Mutating an antibody against cysteine-rich protein 1

Our target was cysteine-rich protein 1 from Nematoda: MPNCPKCNKPVYFAERKVSMGKDWHASCLRCFNEPCGKVLTPGGHSEHNGLPYCNLCYRALFGPKGYGHGGTESHTFHGGKTG

We started from this antibody Fv, numbered sequentially along each chain (H: heavy, L: light, target residues unprefixed): VH: QVQLPESGPRLVKPSETLSLTCSVSGESRSIASYFWTWIRQHPGKGLEWIGNIFGVNITEYSPSLKTRLTISIDTSKNQFYLRLNSATAADTAVYYCARISPIDEDSPRYSLVMDVWGQGTTVTVSS VL: DIVMTQSPLSLPVTPGEPASISCRSSQSLVSTNGNNLLDWYLQKPGQSPQLLIYLASIRFSGVPDRFSGSGSGTYFTLKISRVEAEDVGVYYCMQGFEGPLTFGQGTKVEIK

The predicted pose of the binder on its target:
């Protein structure tokens, strides 16, 4: 039985969301921009370095305009850390 | 209103491939965003899960059928398919397709359920 | 594989009377979230199955409140408080805990 990538605990058939080729608990498939933490729908979110992001956070952090403004506020909102 | 008509030959000869199509109509979301499943029911018997597909290639098969079974999907046609090789009389059944959908998606009561079923198609494997 | 066992397999009823169907699983169906991953389906004569109850006790949309589900772990019950003629058919429990998904043998409810 596969383990959830976020919490590393088993995901049971009827409780799973499938995204990025892995099984997630519904409450664990969230935007990895920590201040956001929005629950995500499979197929309705972005991915960066194997981690899920809501589309708004993805564009702000990793889009063309996001890279142009990656100062202290980018570190604050993004956390500067990939999860 | 989502509907799932099954289609395919009603009579299949032993050793040939049983092939069925489930056509998805009335679905507002991409069909790649649900699990799609095949269930069969032998004459006078109960329900047996055959397998399912999610997305374009994530498949799960009943262990008893796995070596003969292929489930596939064509998202451009809104169809998914069952192929069961080397058919025998034991494969005679009514075959159903069904949608597996999330309920209460943002809730502790989140669950995947088979919420929409096709009408079923009878397949007989006989000489 | 998880084996699902229903009792009784045949249940003749008088309209207006209650009915009760049990379902036992060969292992616990309780997830780490505390949910019981068991669903109930009804197959009316000549029709495809339809969902009645999910997570052991939650009625699916449009299902009359005379249907109720209960139980936890390995033992589950579907009750019909007052059977109506439209309730005849075969009732199946199904486990959503792990693949392969497995059904009980079915309980045929009919008017006597």
């Amino acid at each position: 039985m596969p383990n959830c990538p976020k919490c590393n605990k088993p995901v049971y058939f009827a409780e799973r969301k499938v995204s990025m080729g892995k099984d997630w608990h519904a409450s664990c498939l969230r935007c990895f921009n920590e201040p956001c933490g929005k629950v995500l729908t499979p197929g309705g979110h972005s991915e960066h370095n194997g981690l899920p992001y809501c589309n708004l956070c993805y564009r702000a952090l990793f889009g063309p305009k996001g890279y142009g403004h990656g100062g202290t506020e980018s570190h604050t909102f993004h956390g500067g850390k990939t999860g | 209103q989502v509907q799932l008509p099954e289609s395919g030959p009603r009579l299949v000869k032993p050793s040939e491939t049983l092939s069925l199509t489930c056509s998805v109509s009335g679905e507002s979301r991409s069909i790649a965003s649900y699990f799609w499943t095949w269930i069969r029911q032998h004459p006078g018997k109960g329900l047996e899960w055959i397998g399912n597909i999610f997305g374009v290639n994530i498949t799960e098969y009943s262990p008893s059928l796995k070596t003969r079974l292929t489930i596939s999907i064509d998202t451009s046609k809104n169809q998914f398919y069952l192929r069961l090789n080397s058919a025998t009389a034991a494969d005679t059944a009514v075959y159903y397709c069904a949608r597996i959908s999330p309920i209460d998606e943002d809730s502790p009561r989140y669950s995947l359920v088979m919420d929409v079923w096709g009408q079923g198609t009878t397949v007989t494997v006989s000489s | 594989d998880i084996v699902m066992t229903q009792s009784p397999l045949s249940l003749p009823v008088t309209p207006g009377e209650p009915a009760s169907i049990s379902c036992r699983s060969s292992q616990s169906l309780v997830s780490t979230n505390g949910n019981n991953l068991l669903d109930w389906y009804l197959q009316k004569p000549g029709q495809s199955p339809q969902l009645l109850i999910y997570l052991a006790s939650i009625r699916f949309s449009g299902v009359p409140d005379r249907f109720s589900g209960s139980g936890s772990g390995t033992y589950f019950t579907l009750k019909i408080s007052r059977v109506e003629a439209e309730d005849v058919g075969v009732y199946y429990c199904m486990q959503g805990f792990e693949g392969p998904l497995t059904f009980g043998q079915g309980t045929k409810v009919e008017i006597k």

Every structure and every effect on binding was predicted by computer, and none was measured.

The first design carried L:p.Phe60Ala, in CDR-L2, where the phenylalanine had no lasting contact with the target. Predicted binding with this mutation held, and the start remained the running best. Alanine made no lasting contact either, so this position probably lay outside the interface.

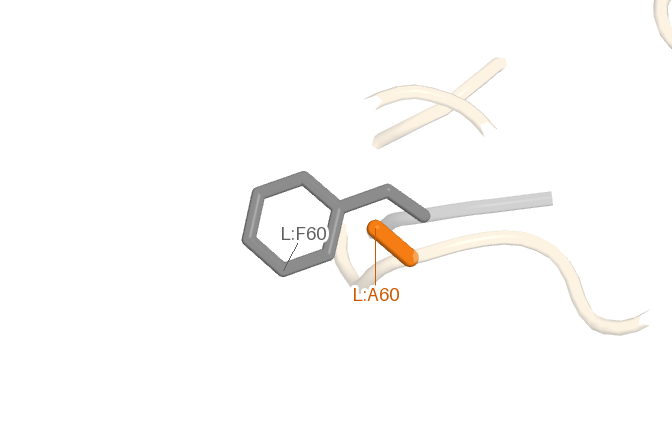
L:p.Phe60Ala, with no target residue close enough to draw; close-ups show old side chains gray, new ones orange and target residues blue. Throughout, dashed lines are the polar contacts of just the one model drawn; the text follows the consensus of the predictions, so the two can differ.

Next came H:p.Phe35Trp + H:p.Arg109Leu + L:p.Leu37Tyr + L:p.Gly99Ile. H:Phe35, in CDR-H1, had rested against the target's Arg16 and Val18, and L:Leu37, in CDR-L1, against Tyr12 and Glu15. The other two had no consistent contact. With these in place, the target was predicted to be engaged far better, and this became the running best.

H:Trp35 kept the same partners, L:Tyr37 lay against Ala14 and Glu15, L:Ile99 grazed Phe13, and H:Leu109 found no regular partner. Elsewhere, H:Leu112 gained packing against Phe13, while L:Ser31 and L:Thr32 lost theirs against Tyr12, as did L:Asn33 against Glu15. Larger aromatics may have filled the interface better, but we could not credit any single mutation.

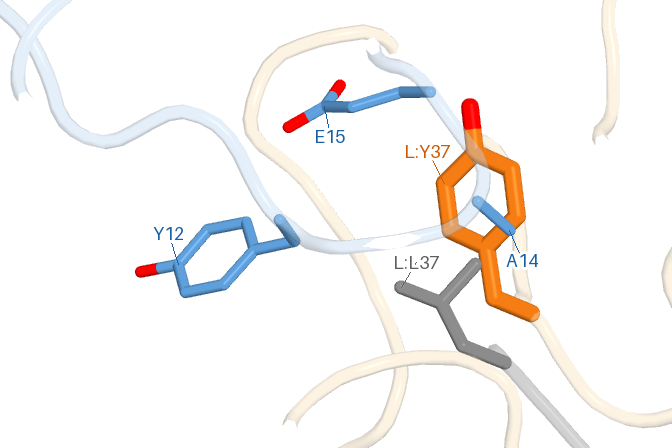
L:p.Leu37Tyr beside the target's Tyr12, Ala14 and Glu15.

On that background, H:p.Glu60Lys replaced a CDR-H2 glutamate that formed a salt bridge with Arg16. It appeared to impair predicted binding severely and was dropped. No reliable bound arrangement emerged, plausibly because an attraction had given way to two positive charges facing each other.

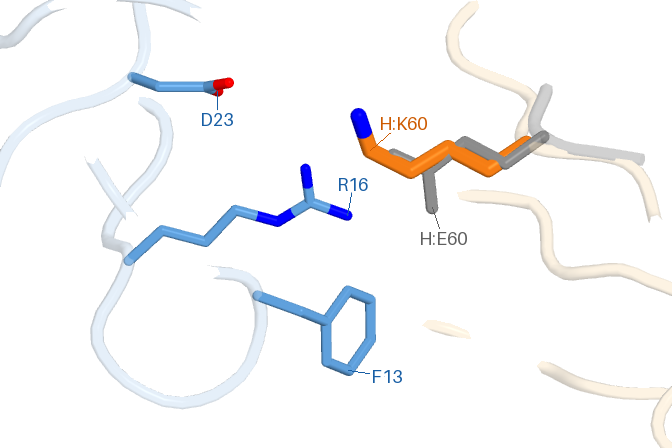
H:p.Glu60Lys overlaid on the earlier pose, near the target's Phe13, Arg16 and Asp23.

H:p.Trp35Tyr changed the ring lying against Arg16 and Val18. Computed binding with tyrosine held, so tryptophan stayed. The tyrosine packed against Phe13 and hydrogen-bonded to Arg16, perhaps trading one useful set of contacts for another.

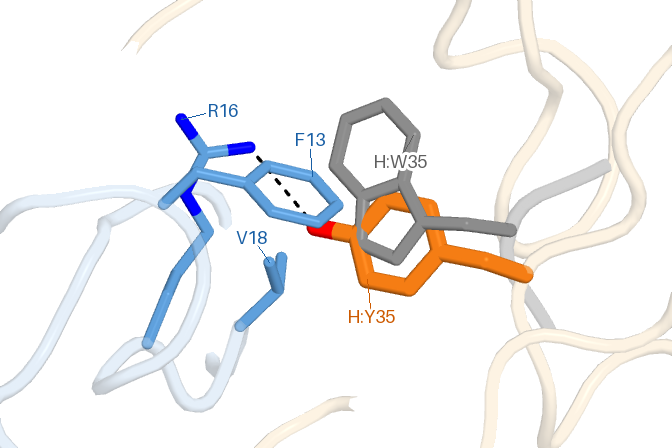
H:p.Trp35Tyr with the target's Phe13, Arg16 and Val18.

H:p.Ile100Val shortened a CDR-H3 side chain that touched Phe13. With valine in place, modelled engagement was far worse than for the running best, which kept isoleucine. Valine still touched Phe13, so the contacts did not explain the loss, though one carbon fewer might have loosened the fit.

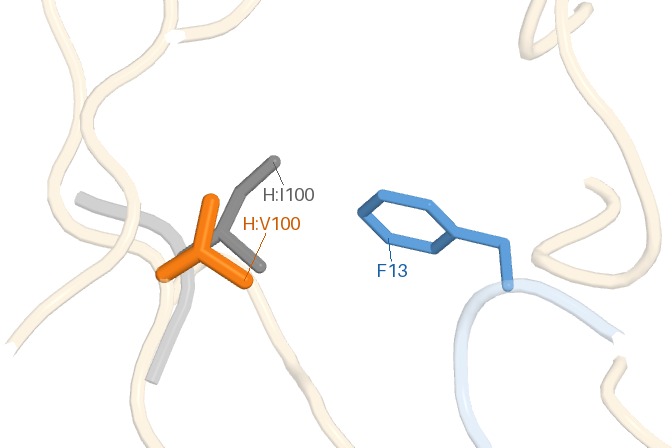
H:p.Ile100Val next to the target's Phe13.

Then came H:p.Trp35Asp + L:p.Ser31Tyr + L:p.Thr32His + L:p.Gly96Thr. The tryptophan had covered Arg16 and Val18, the serine had hydrogen-bonded to Glu15, the threonine had brushed His25, and the glycine had shared a backbone hydrogen bond with Ala14. The set appeared to impair predicted binding greatly and was discarded. The complex could not be placed with confidence. Lost aromatic packing and crowding near the target's helix were both possible causes.

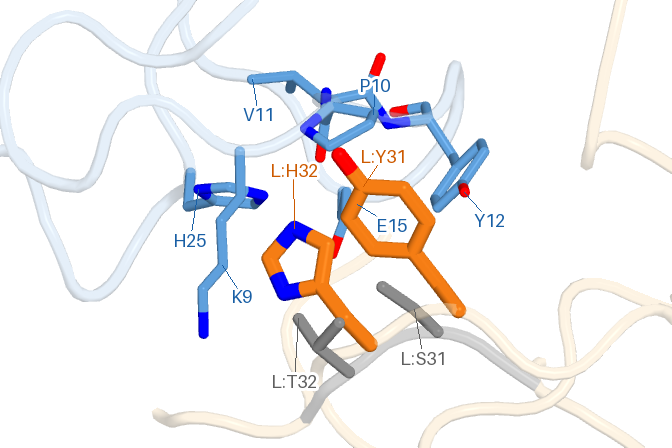
L:p.Ser31Tyr + L:p.Thr32His overlaid on the earlier pose, near target residues including Tyr12, Glu15 and His25.

H:p.Asp106Ser removed a CDR-H3 charge that only grazed Val39. Binding with serine was expected to hold, and the running best stood. Serine had no persistent contact, suggesting that the glancing touch had contributed little.

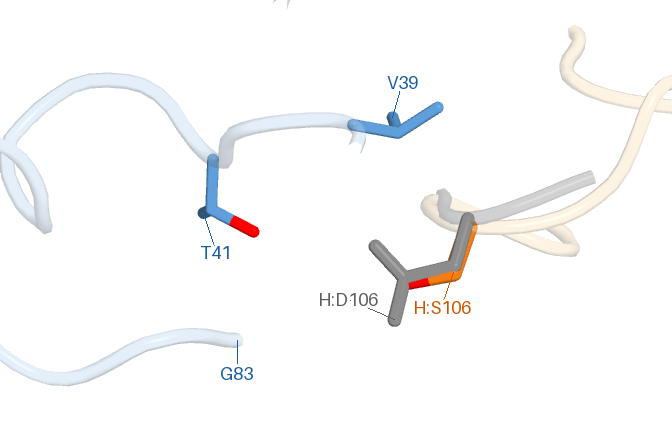
H:p.Asp106Ser with the target's Val39, Thr41 and Gly83.

L:p.Phe97Leu altered a CDR-L3 residue that leaned on Tyr12 and hydrogen-bonded, backbone to backbone, with Phe13. With leucine in place, predicted engagement roughly matched the running best, so phenylalanine stayed. Both interactions survived, and L:Ser31 regained packing against Tyr12. Apparently a nonaromatic hydrophobe could serve here, since the backbone bond needed no ring.

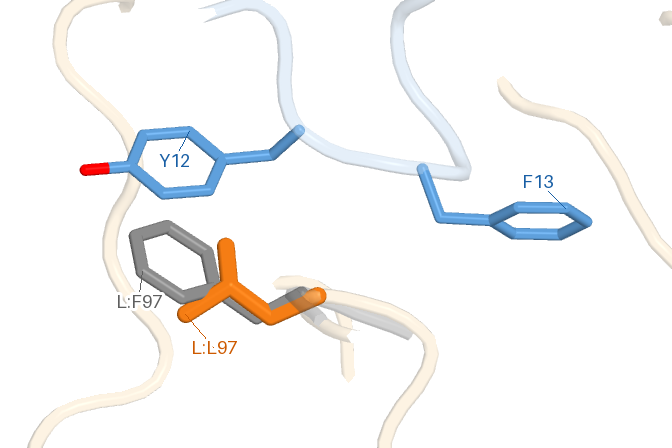
L:p.Phe97Leu beside the target's Tyr12 and Phe13.

L:p.Tyr37Lys exchanged the ring lying against Ala14 and Glu15 for a flexible, positive side chain. It appeared to weaken modelled binding sharply and was not kept. You might have expected lysine to pair with Glu15, but no dependable pose emerged. Packing, which both leucine and tyrosine had supplied, probably mattered more than opposite charge.

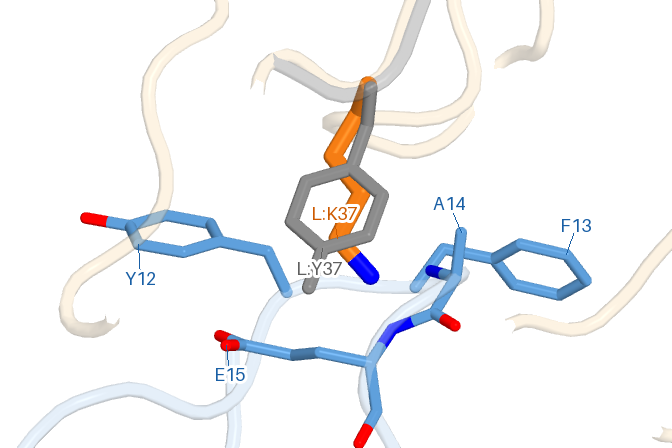
L:p.Tyr37Lys overlaid on the earlier pose, with the target's Tyr12, Phe13, Ala14 and Glu15.

H:p.Leu112Arg changed a CDR-H3 leucine that nestled against Phe13 and Ala14 and shared a backbone hydrogen bond with Ala14. Predicted binding with arginine worsened greatly, and leucine stayed. The bound geometry was uncertain, but a long, charged side chain likely suited this nonpolar patch poorly.

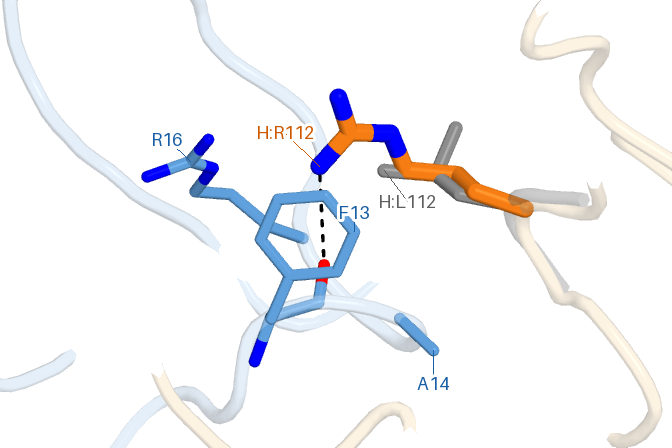
H:p.Leu112Arg near the target's Phe13, Ala14 and Arg16.

Another design combined H:p.Glu105Gln + H:p.Tyr110Val + H:p.Leu112Trp + L:p.Phe97Met. In CDR-H3, H:Glu105 had touched Thr41 and made a backbone hydrogen bond to Lys17, while H:Tyr110 had spanned Glu15, Arg16, Lys17 and Ala26 and hydrogen-bonded to Arg16's backbone. The other two had gripped the stretch from Tyr12 to Ala14. With these mutations in place, computed engagement was far worse, and none was retained. No convincing complex formed. Shrinking the tyrosine or enlarging the leucine could each have spoiled the fit.

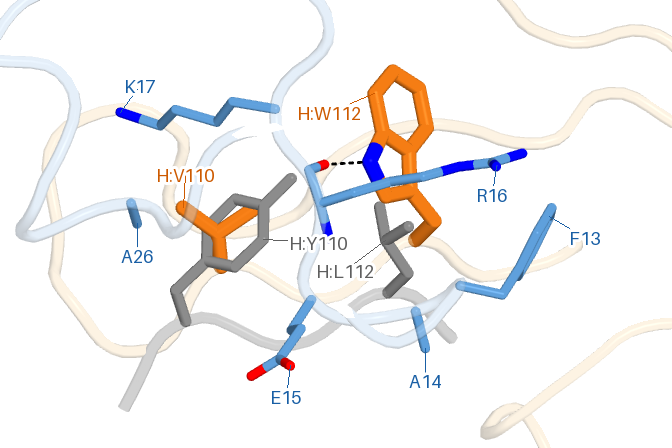
H:p.Tyr110Val + H:p.Leu112Trp with the target's Phe13 through Lys17 and Ala26.

H:p.Ile58Thr + H:p.Tyr110Phe + L:p.Ser31Tyr + L:p.Leu101Ile followed. These positions had supplied, respectively, a light touch on Val18, that broad tyrosine contact, the hydrogen bond to Glu15 and packing against Phe13. The combination appeared to impair predicted binding heavily and was set aside. Its placement was unresolved. Lost hydrogen bonds might have contributed, though the four effects could not be separated.

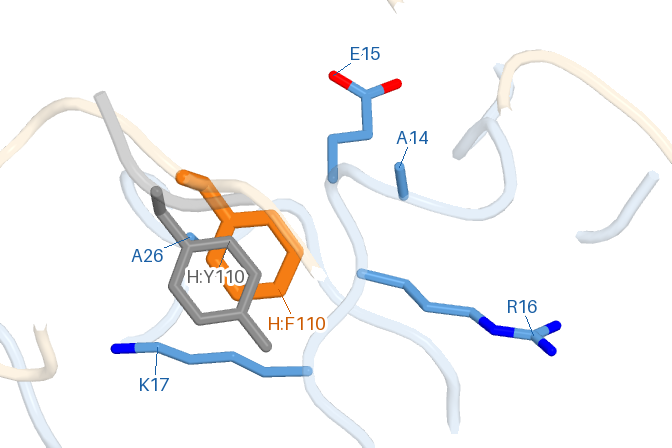
H:p.Tyr110Phe overlaid on the earlier pose, with the target's Ala14 through Lys17 and Ala26.

H:p.Phe54Tyr added a hydroxyl to a CDR-H2 ring resting on Val18. Predicted binding with tyrosine improved, and this design became the running best. The ring still rested on Val18, and no new contact explained the gain. Perhaps the hydroxyl suited a partly exposed edge.

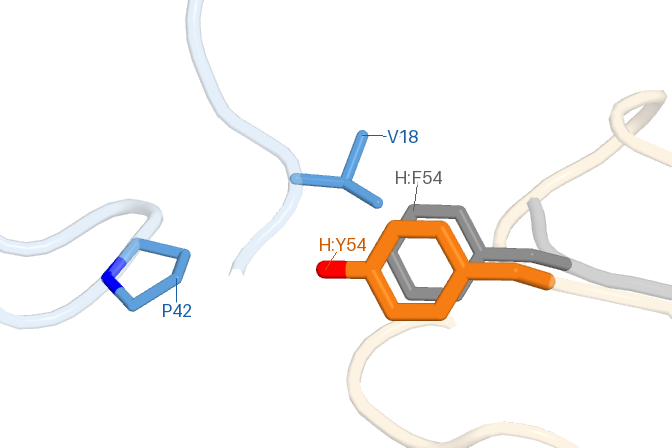
H:p.Phe54Tyr beside the target's Val18 and Pro42.

From there came H:p.Tyr54Trp + H:p.Ile100Leu + L:p.Phe97Leu + L:p.Leu101Lys. The tyrosine had contacted Val18, the phenylalanine Tyr12 and the Phe13 backbone, and both aliphatic residues Phe13. With these in place, the target was predicted to be engaged far worse, so the running best stood. No trustworthy pose was found. A charge beside Phe13 was one plausible cause, whereas L:p.Phe97Leu had earlier been tolerated alone.

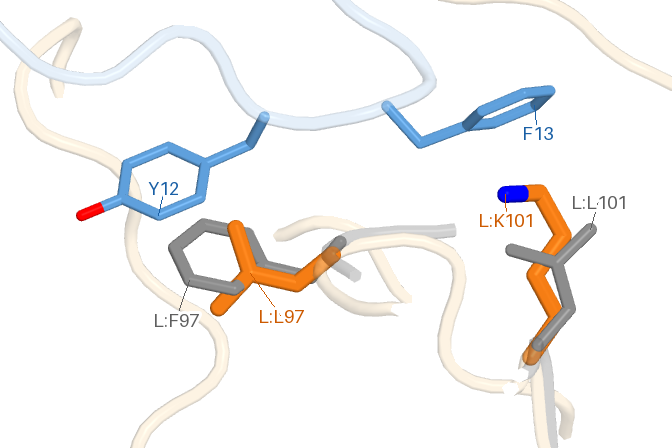
L:p.Phe97Leu + L:p.Leu101Lys overlaid on the earlier pose, near the target's Tyr12 and Phe13.

The next design was H:p.Glu60Arg + H:p.Glu105Val + L:p.Gly96Leu + L:p.Glu98Ala. In order, the old residues had provided the Arg16 salt bridge, backbone hydrogen bonds to Lys17 and Ala14, and a faint contact with Met1. The mutations appeared to impair computed binding severely and were dropped. The pose was unreliable. Charge reversal opposite Arg16 echoed the earlier lysine result, although the other changes may have contributed.

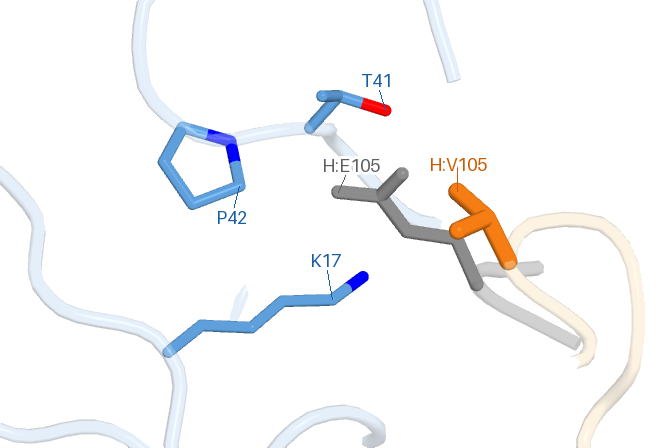
H:p.Glu105Val overlaid on the earlier pose, with the target's Lys17, Thr41 and Pro42.

H:p.Leu112Phe put a ring where leucine had met Phe13 and Ala14. Modelled binding with phenylalanine worsened greatly, and leucine remained. No well-defined complex emerged. Taken with the arginine result, this suggested that the site needed leucine's size and shape, and that hydrophobicity alone was insufficient.

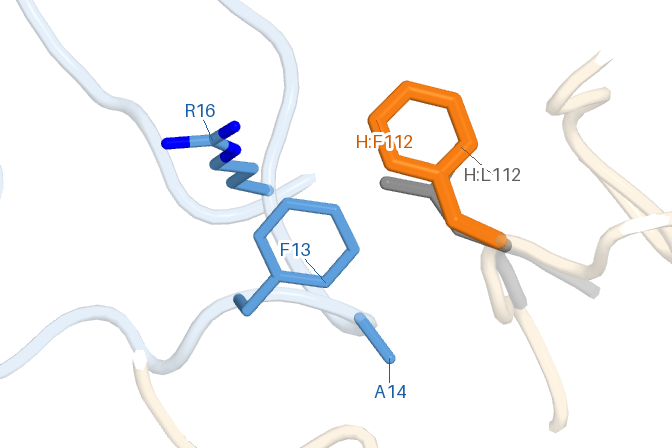
H:p.Leu112Phe near the target's Phe13, Ala14 and Arg16.

H:p.Ser111Phe + H:p.Leu112Phe + L:p.Ser31Trp + L:p.Gly96Met enlarged four residues. H:Ser111 had skimmed Ala14, H:Leu112 had held Phe13 and Ala14, and L:Ser31 and L:Gly96 had hydrogen-bonded to Glu15 and Ala14, respectively. With these in place, predicted engagement was far worse, and the running best was unchanged. The antibody could not be positioned reliably. Crowding seemed likely, and H:p.Leu112Phe had already been damaging alone.

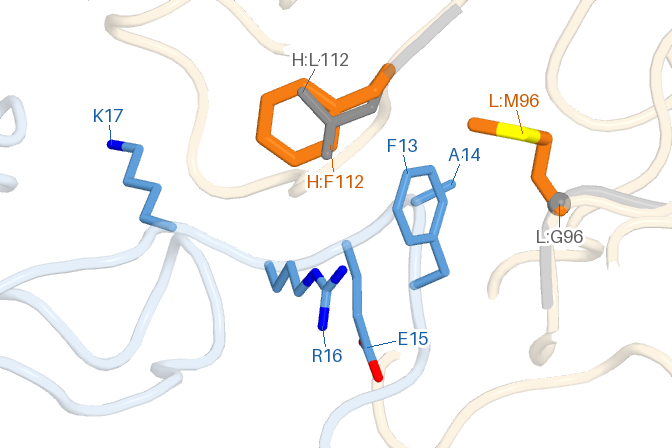
H:p.Leu112Phe + L:p.Gly96Met overlaid on the earlier pose, with the target's Phe13 through Lys17.

The best design overall therefore carried H:p.Phe35Trp + H:p.Phe54Tyr + H:p.Arg109Leu + L:p.Leu37Tyr + L:p.Gly99Ile. It was predicted to bind far better than the start, with moderate confidence in its interface.

Its sequence was: VH: QVQLPESGPRLVKPSETLSLTCSVSGESRSIASYWWTWIRQHPGKGLEWIGNIYGVNITEYSPSLKTRLTISIDTSKNQFYLRLNSATAADTAVYYCARISPIDEDSPLYSLVMDVWGQGTTVTVSS VL: DIVMTQSPLSLPVTPGEPASISCRSSQSLVSTNGNNYLDWYLQKPGQSPQLLIYLASIRFSGVPDRFSGSGSGTYFTLKISRVEAEDVGVYYCMQGFEIPLTFGQGTKVEIK

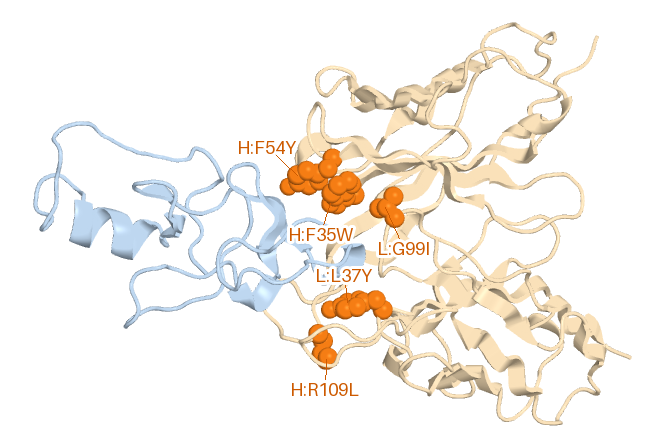
The whole final complex, with the target pale blue, the binder pale orange and side chains differing from the start as orange spheres.

So what did this target want? The predictions favored closely fitted hydrophobic side chains around its Phe13 and Ala14, especially H:Ile100 and H:Leu112, accompanied by L:Ile99 and L:Leu101. Along its strand, they favored an acid, H:Glu60, opposite Arg16, tryptophan or tyrosine at H:35, and H:Tyr54 against Val18. L:Tyr37 suited Ala14 and Glu15, while either phenylalanine or leucine at L:97 served against Tyr12.

The favored design also kept the broad contact of H:Tyr110 and the hydrogen bonds of H:Glu105, L:Ser31 and L:Gly96, though these were only ever mutated in groups. The predictions argued against positive charge at H:60, H:112 or L:37, against shortening H:Ile100, and against adding bulk at H:Leu112.